Target, Stage 0 sporulation protein A homolog: MARILICDDSNLSRGNLKKILTTKGHEIVGEAVNGEEACKKYSELKPELVTMDITMPKMDGIAALKKIIQENPRAKVIMISALGQAPKILEAINSGAKSYVTKPFDANKVLSAVDEVLKA

Starting antibody Fv (chains numbered sequentially; H: and L: mark heavy- and light-chain residues, and target residues have no prefix): VH: QVQLVQSGAEVKKPGASVKVSCKGSGYNFANNLVHWVRQAPGQRLEWIGEIYPKYDDAKYNQKFKGRVTLTVDISASTAYMELSSLRSEDTAVYYCARSGIPGRLDIWGQGTLVTVSS VL: DVVMTQSPLSLPVTPGEPASISCRSSQSFPWYLLKRGINWYLQKPGQSPQLLIYGLSNRASGVPDRFSGSGSGTDFTLKISRVEAEDVGVYYCMQGIKGPITFGQGTKVEIK

Here is the predicted structure of the unmutated complex.
Amino acid sequence: MARILICDDSNLSRGNLKKILTTKGHEIVGEAVNGEEACKKYSELKPELVTMDITMPKMDGIAALKKIIQENPRAKVIMISALGQAPKILEAINSGAKSYVTKPFDANKVLSAVDEVLKA
Amino acid sequence: QVQLVQSGAEVKKPGASVKVSCKGSGYNFANNLVHWVRQAPGQRLEWIGEIYPKYDDAKYNQKFKGRVTLTVDISASTAYMELSSLRSEDTAVYYCARSGIPGRLDIWGQGTLVTVSS
Amino acid sequence: DVVMTQSPLSLPVTPGEPASISCRSSQSFPWYLLKRGINWYLQKPGQSPQLLIYGLSNRASGVPDRFSGSGSGTDFTLKISRVEAEDVGVYYCMQGIKGPITFGQGTKVEIK
């Protein structure tokens, strides 16, 4: 059971991820559609975990990740990645992201990543 | 300009306590973890614990839990490590180190020698 | 606790020669965690440790390109392509993936 912030500019992707997470009993405390909103809501909502899409308007997910880690070095951020974004995934990991999940979503992989990050 | 400056060497008797200070400068002290690591003569580095100053939230290596207390004074940009019930095997150089990303200790203090002898 | 085991523990070298230091963890981790939490430190004589390599293979600021890190699974390597006199000291591998943070025994590199 965790309080989760979902950050993705795609309504479909956020909806799919919310369904997967709430089925396991996690609480979605907020949603963000760009990196600037993600940073603001992280500070306001103090979520236990963030899922962060890499590609978003205004401020992308990697820039948002860096600001969130700068605010709280213990922040738990799972990156959401499209296929072919291996260099971006590596950059995120080197910047403090705890894990990543690729689209399209596999419910078991999403839940496993969340469980591992929360347990750590 | 980022640096950590530690208090001077200490000589203690068994059973006493020691408190080592670590002052950070040149960065946002409150938003970076402070780690404590020791090195006994001829031994490997040993992690003692870490503290997140913003929330005054410490995590300890279970080996030291019960004998070590980590604290901070944000207004002074200073972290403290207090080790109690000292034994001769606690003789070591004690380091503080900073991390902005957990597990990445990028800036280290100069070390503080603590000698425990009868 | 994750045990980090280095080899060799003593490494005498001639300036200009390459050097290689091995480190093995007692537990395996997913590759992305190695890229986060497998680090190398150098402790020069009379100095505190300094970060040399982070995330398996990334050089810290100011570290010359003669230093490189690599590895996979449980096996990690630090290489110095051409040892210089200023490279003497004790090299430590470290894992910051799983608490408590643990270090290898150290490898003393010295000029023979």

All structures and binding effects described here were predicted computationally, not measured.

## Mutant 1

H:Asp57Gly, in CDR-H2, was predicted to be neutral, and the starting design remained the running best. Glycine gave up the aspartate's salt bridge to the target's Arg74 but kept the backbone hydrogen bond to it, suggesting that this particular salt bridge was dispensable.

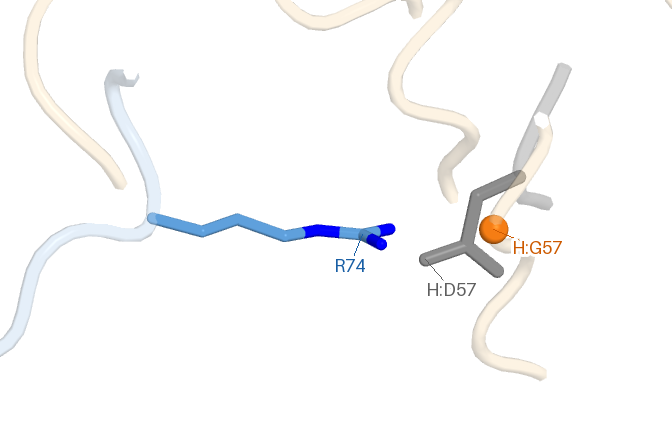
H:Asp57Gly beside Arg74, with the old side chain in gray, the new one in orange and the target in blue. These views use one predicted model apiece and draw its polar contacts as dashes; the discussion ignores those that don't recur across predictions.

## Mutant 2

With L:Lys35Ala in CDR-L1, the antibody was predicted to bind much more tightly, and this mutant became the running best. The lysine had rested against Leu90, whereas alanine lay against Ile93 and hydrogen-bonded through its backbone to Asn94. A small, uncharged side chain probably let the loop settle closer to this partly hydrophobic helix.

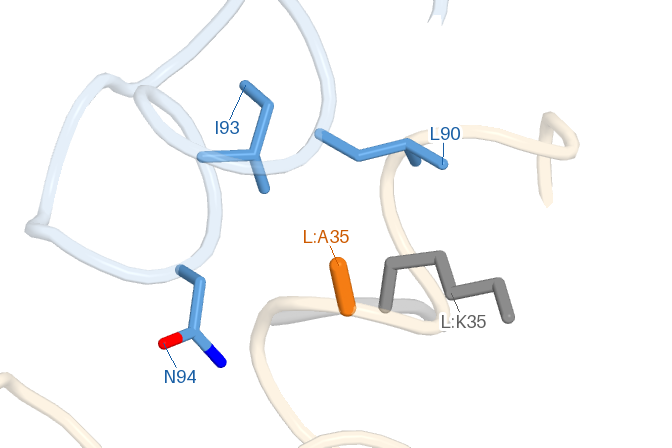
L:Lys35Ala with target residues Leu90, Ile93 and Asn94.

## Mutant 3

The CDR-H1 substitution H:Val34Ala was level with the running best by the score and was not kept. Neither residue made a lasting contact with the target. A hydrogen bond appeared between H:Tyr52 and Asn72, without evident benefit.

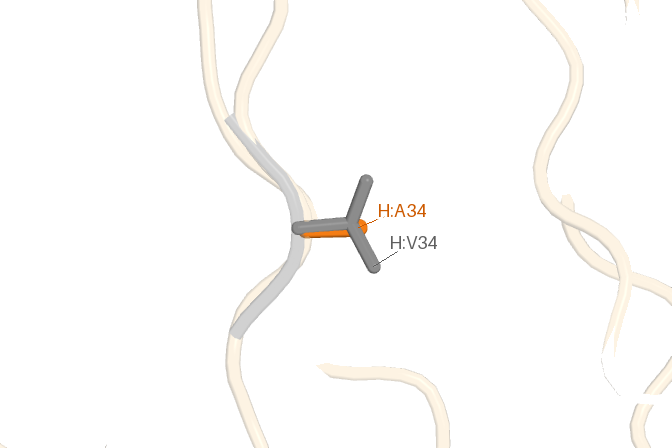
H:Val34Ala, with no target residue near enough to be drawn.

## Mutant 4

H:Arg104Ser, in CDR-H3, was predicted to be strongly deleterious and was rejected. The arginine had donated a hydrogen bond to the backbone of Asn94, which serine is probably too short to reach. The mutant complex could not be modelled reliably, so this explanation remained tentative.

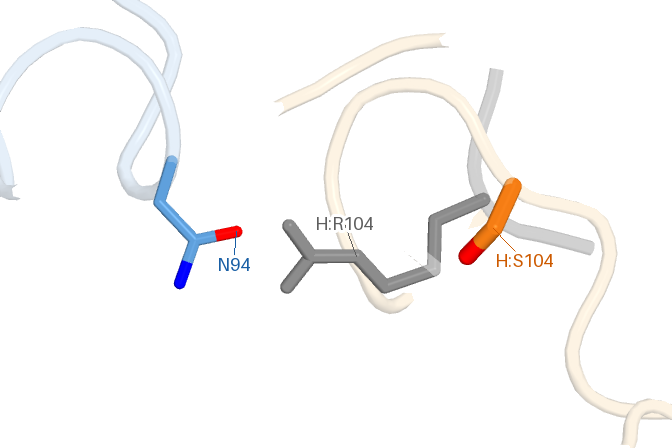
H:Arg104Ser with target residue Asn94.

## Mutant 5

L:Leu33Gln, in CDR-L1, was predicted to be beneficial and joined L:Lys35Ala in the running best. Leucine had only grazed Ile93 and Lys98, while the glutamine amide formed a hydrogen bond to Glu116. Its neighbours adjusted too: L:Trp31 gained packing against Ile89 and a hydrogen bond to Tyr100, and L:Tyr32 exchanged a hydrogen bond to Ser99 for one to Glu116. The gain may have come both from supplying the carboxylate with donors and from a better fit of the whole loop.

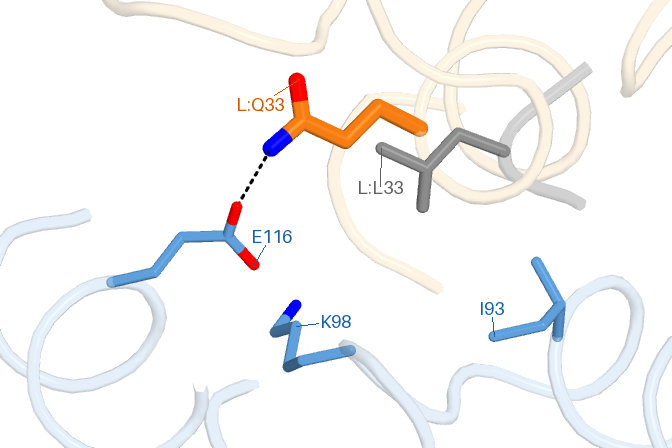
L:Leu33Gln with target residues Ile93, Lys98 and Glu116.

## Mutant 6

H:Asn31Thr, in CDR-H1, left predicted binding essentially unchanged and was not adopted. Both small polar side chains lay against Glu71, which apparently accommodated either.

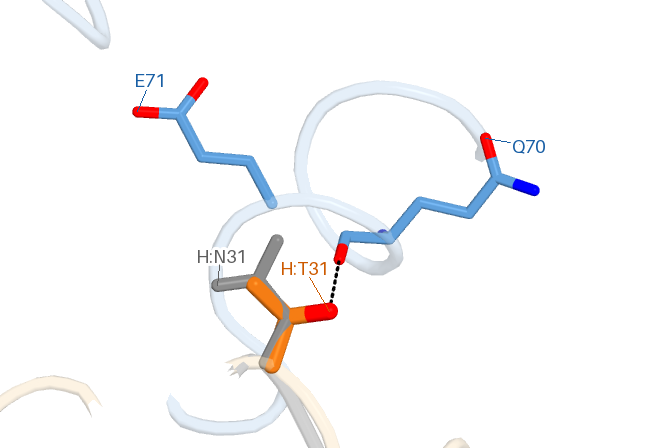
H:Asn31Thr with target residues Gln70 and Glu71.

## Mutant 7

In CDR-H2, H:Tyr55Glu was predicted to be neutral, so the running best stood. Tyrosine had only brushed Lys46, and glutamate found no stable partner despite its complementary charge. The adjacent H:Lys54 gained a hydrogen bond to the Glu71 backbone, with no net advantage.

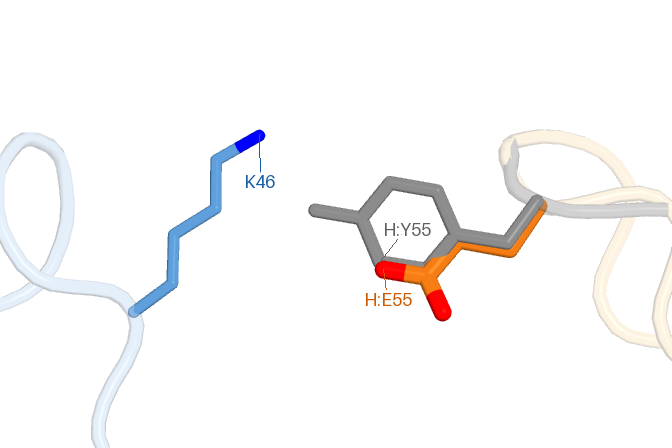
H:Tyr55Glu with target residue Lys46.

## Mutant 8

The CDR-H3 mutant H:Pro102Ala was predicted to bind about as tightly as the running best and did not replace it. Packing against Pro73 gave way to glancing contacts with Pro73 and Lys98, implying that the binder's proline ring contributed little overall.

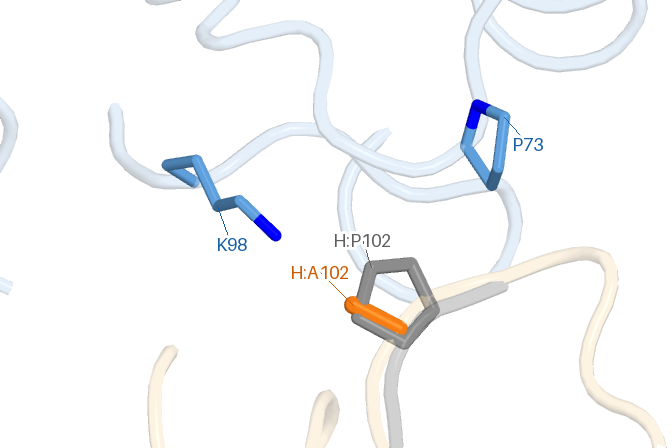
H:Pro102Ala with target residues Pro73 and Lys98.

## Mutant 9

H:Tyr52Lys, in CDR-H2, was far inferior by the score and was discarded. Tyrosine had lain along Asn72, Pro73 and Arg74 and hydrogen-bonded to the Glu71 backbone. Lysine still touched Asn72 and Arg74, and hydrogen-bonded to the former, but lost the Glu71 and Pro73 contacts. Likely causes were the removal of a flat ring from this target loop and the placement of a positive charge beside Arg74.

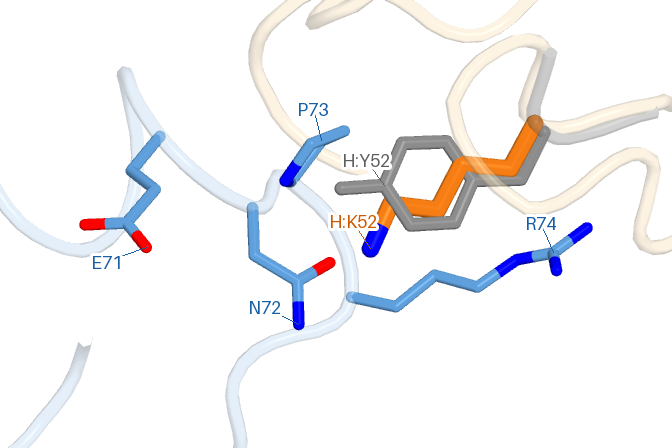
H:Tyr52Lys with target residues Glu71, Asn72, Pro73 and Arg74.

## Mutant 10

Together, H:Asn31Thr and H:Pro102Ala were predicted to be neutral, as each had been alone, and the pair was not retained. Threonine made only faint contact with Gln70, Glu71 and Pro73, as did alanine with Pro73 and Lys98, while H:Tyr52 no longer leaned on Arg74. The loosened contacts thus appeared to be of minor importance.

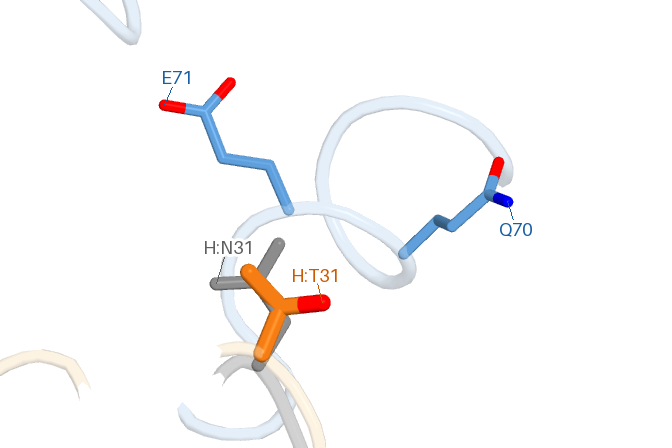
H:Asn31Thr with target residues Gln70 and Glu71.

## Mutant 11

The mutant combining H:Gly100Tyr in CDR-H3 with L:Tyr32Phe in CDR-L1 was predicted to bind much more weakly and was rejected. H:Tyr100, like the glycine before it, scarcely reached Ile69 and Pro73. L:Phe32 stayed against the target's Ile93, Ser99 and Tyr100 but, lacking a hydroxyl, lost the hydrogen bond to Glu116 along with its packing there. The bond from L:Gln33 to Glu116 also disappeared. Loss of this network was a plausible cause, but neither substitution was tested alone, and the added bulk in CDR-H3 could have contributed.

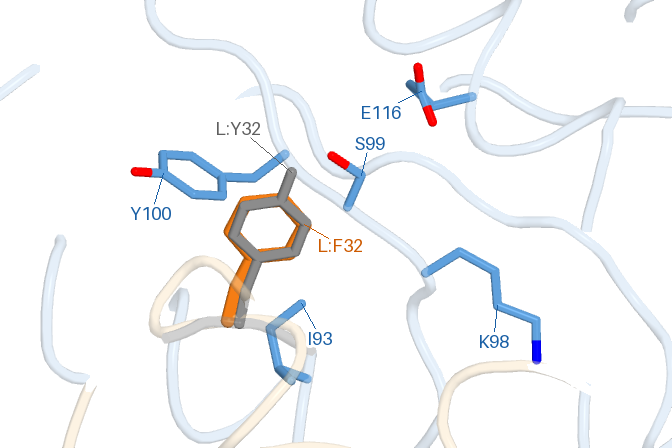
L:Tyr32Phe with target residues Ile93, Lys98, Ser99, Tyr100 and Glu116.

## Mutant 12

Pairing H:Tyr52Phe with H:Pro102Ala gave a mutant that was superior by the score, and both substitutions entered the running best. Phenylalanine kept a ring against Asn72 and Pro73 but lost the Arg74 contact and the hydrogen bond to the Glu71 backbone, which now bonded to H:Lys54. H:Ala102 again only skimmed Pro73 and Lys98.

Because H:Pro102Ala alone had been neutral, the gain probably depended on phenylalanine, either by itself or in combination. The contacts did not fully explain it, since the H:Lys54 bond had also appeared in the neutral mutant 7.

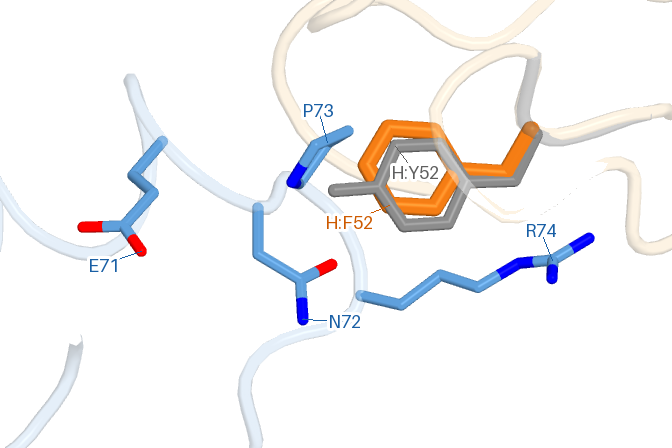
H:Tyr52Phe with target residues Glu71, Asn72, Pro73 and Arg74.

## Mutant 13

H:Glu50Gln, in CDR-H2, was predicted to be highly deleterious and was dropped. Glutamate had formed a salt bridge with Arg74, and no dependable binding geometry emerged with glutamine. As the two side chains are similar in size, the negative charge was probably what mattered.

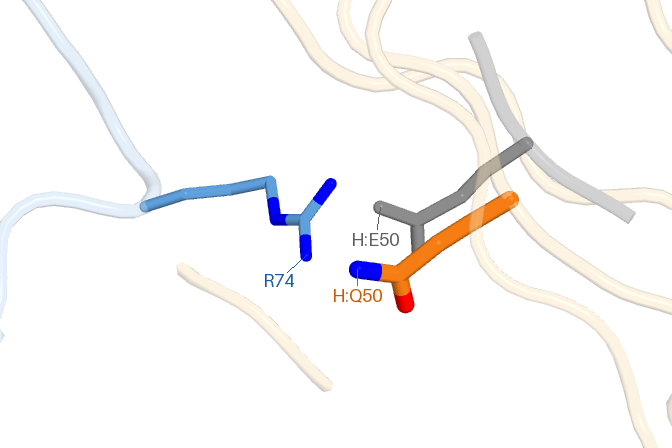
H:Glu50Gln with target residue Arg74.

## Mutant 14

For H:Gly100Lys, in CDR-H3, the predicted effect was neutral, and the running best was unchanged. Lysine, like glycine, made only marginal contact with Ile69 and Pro73. The position therefore seemed to accept a long, flexible side chain, although this did not establish whether it could accept tyrosine.

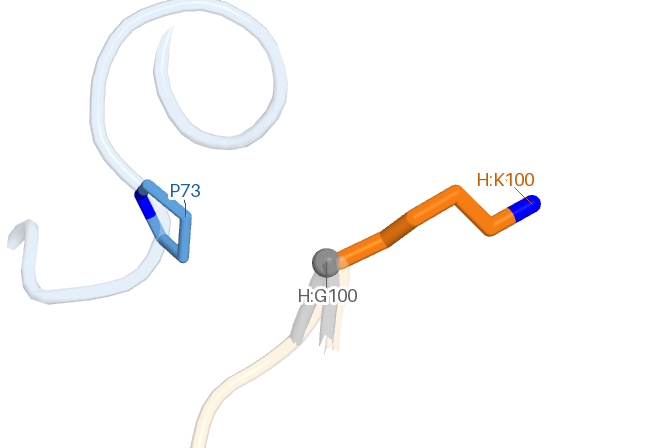
H:Gly100Lys with target residue Pro73.

## Final design

The overall best was mutant 12, which carried H:Tyr52Phe, H:Pro102Ala, L:Leu33Gln and L:Lys35Ala and was predicted to bind far more tightly than the starting Fv.

Sequence: VH: QVQLVQSGAEVKKPGASVKVSCKGSGYNFANNLVHWVRQAPGQRLEWIGEIFPKYDDAKYNQKFKGRVTLTVDISASTAYMELSSLRSEDTAVYYCARSGIAGRLDIWGQGTLVTVSS VL: DVVMTQSPLSLPVTPGEPASISCRSSQSFPWYQLARGINWYLQKPGQSPQLLIYGLSNRASGVPDRFSGSGSGTDFTLKISRVEAEDVGVYYCMQGIKGPITFGQGTKVEIK

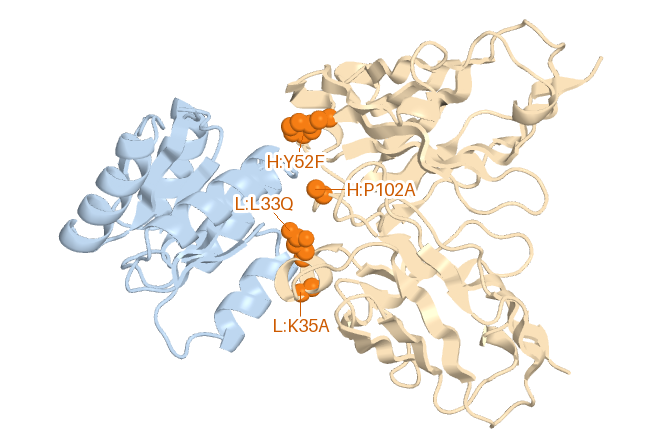
The final complex, with the target in pale blue, the binder in pale orange and the side chains that differ from the start as orange spheres.

At the target's Asn72–Arg74 loop, the predictions favored a negative charge at H:50 to pair with Arg74 and an aromatic ring at H:52, where no hydroxyl was needed. Along the helix bearing Ile93 and Asn94, they favored a small residue at L:35 and the long hydrogen-bond donor arginine at H:104. Facing Glu116, they favored donors, namely glutamine at L:33 and probably tyrosine at L:32, whose ring lay against the target's Tyr100 alongside L:Trp31.

The single substitutions tried at H:31, H:34, H:55, H:57, H:100 and H:102 made little predicted difference. The predictions argued against neutralizing H:Glu50, shortening H:Arg104 to serine, placing lysine at H:52 or L:35, and combining tyrosine at H:100 with loss of the L:Tyr32 hydroxyl.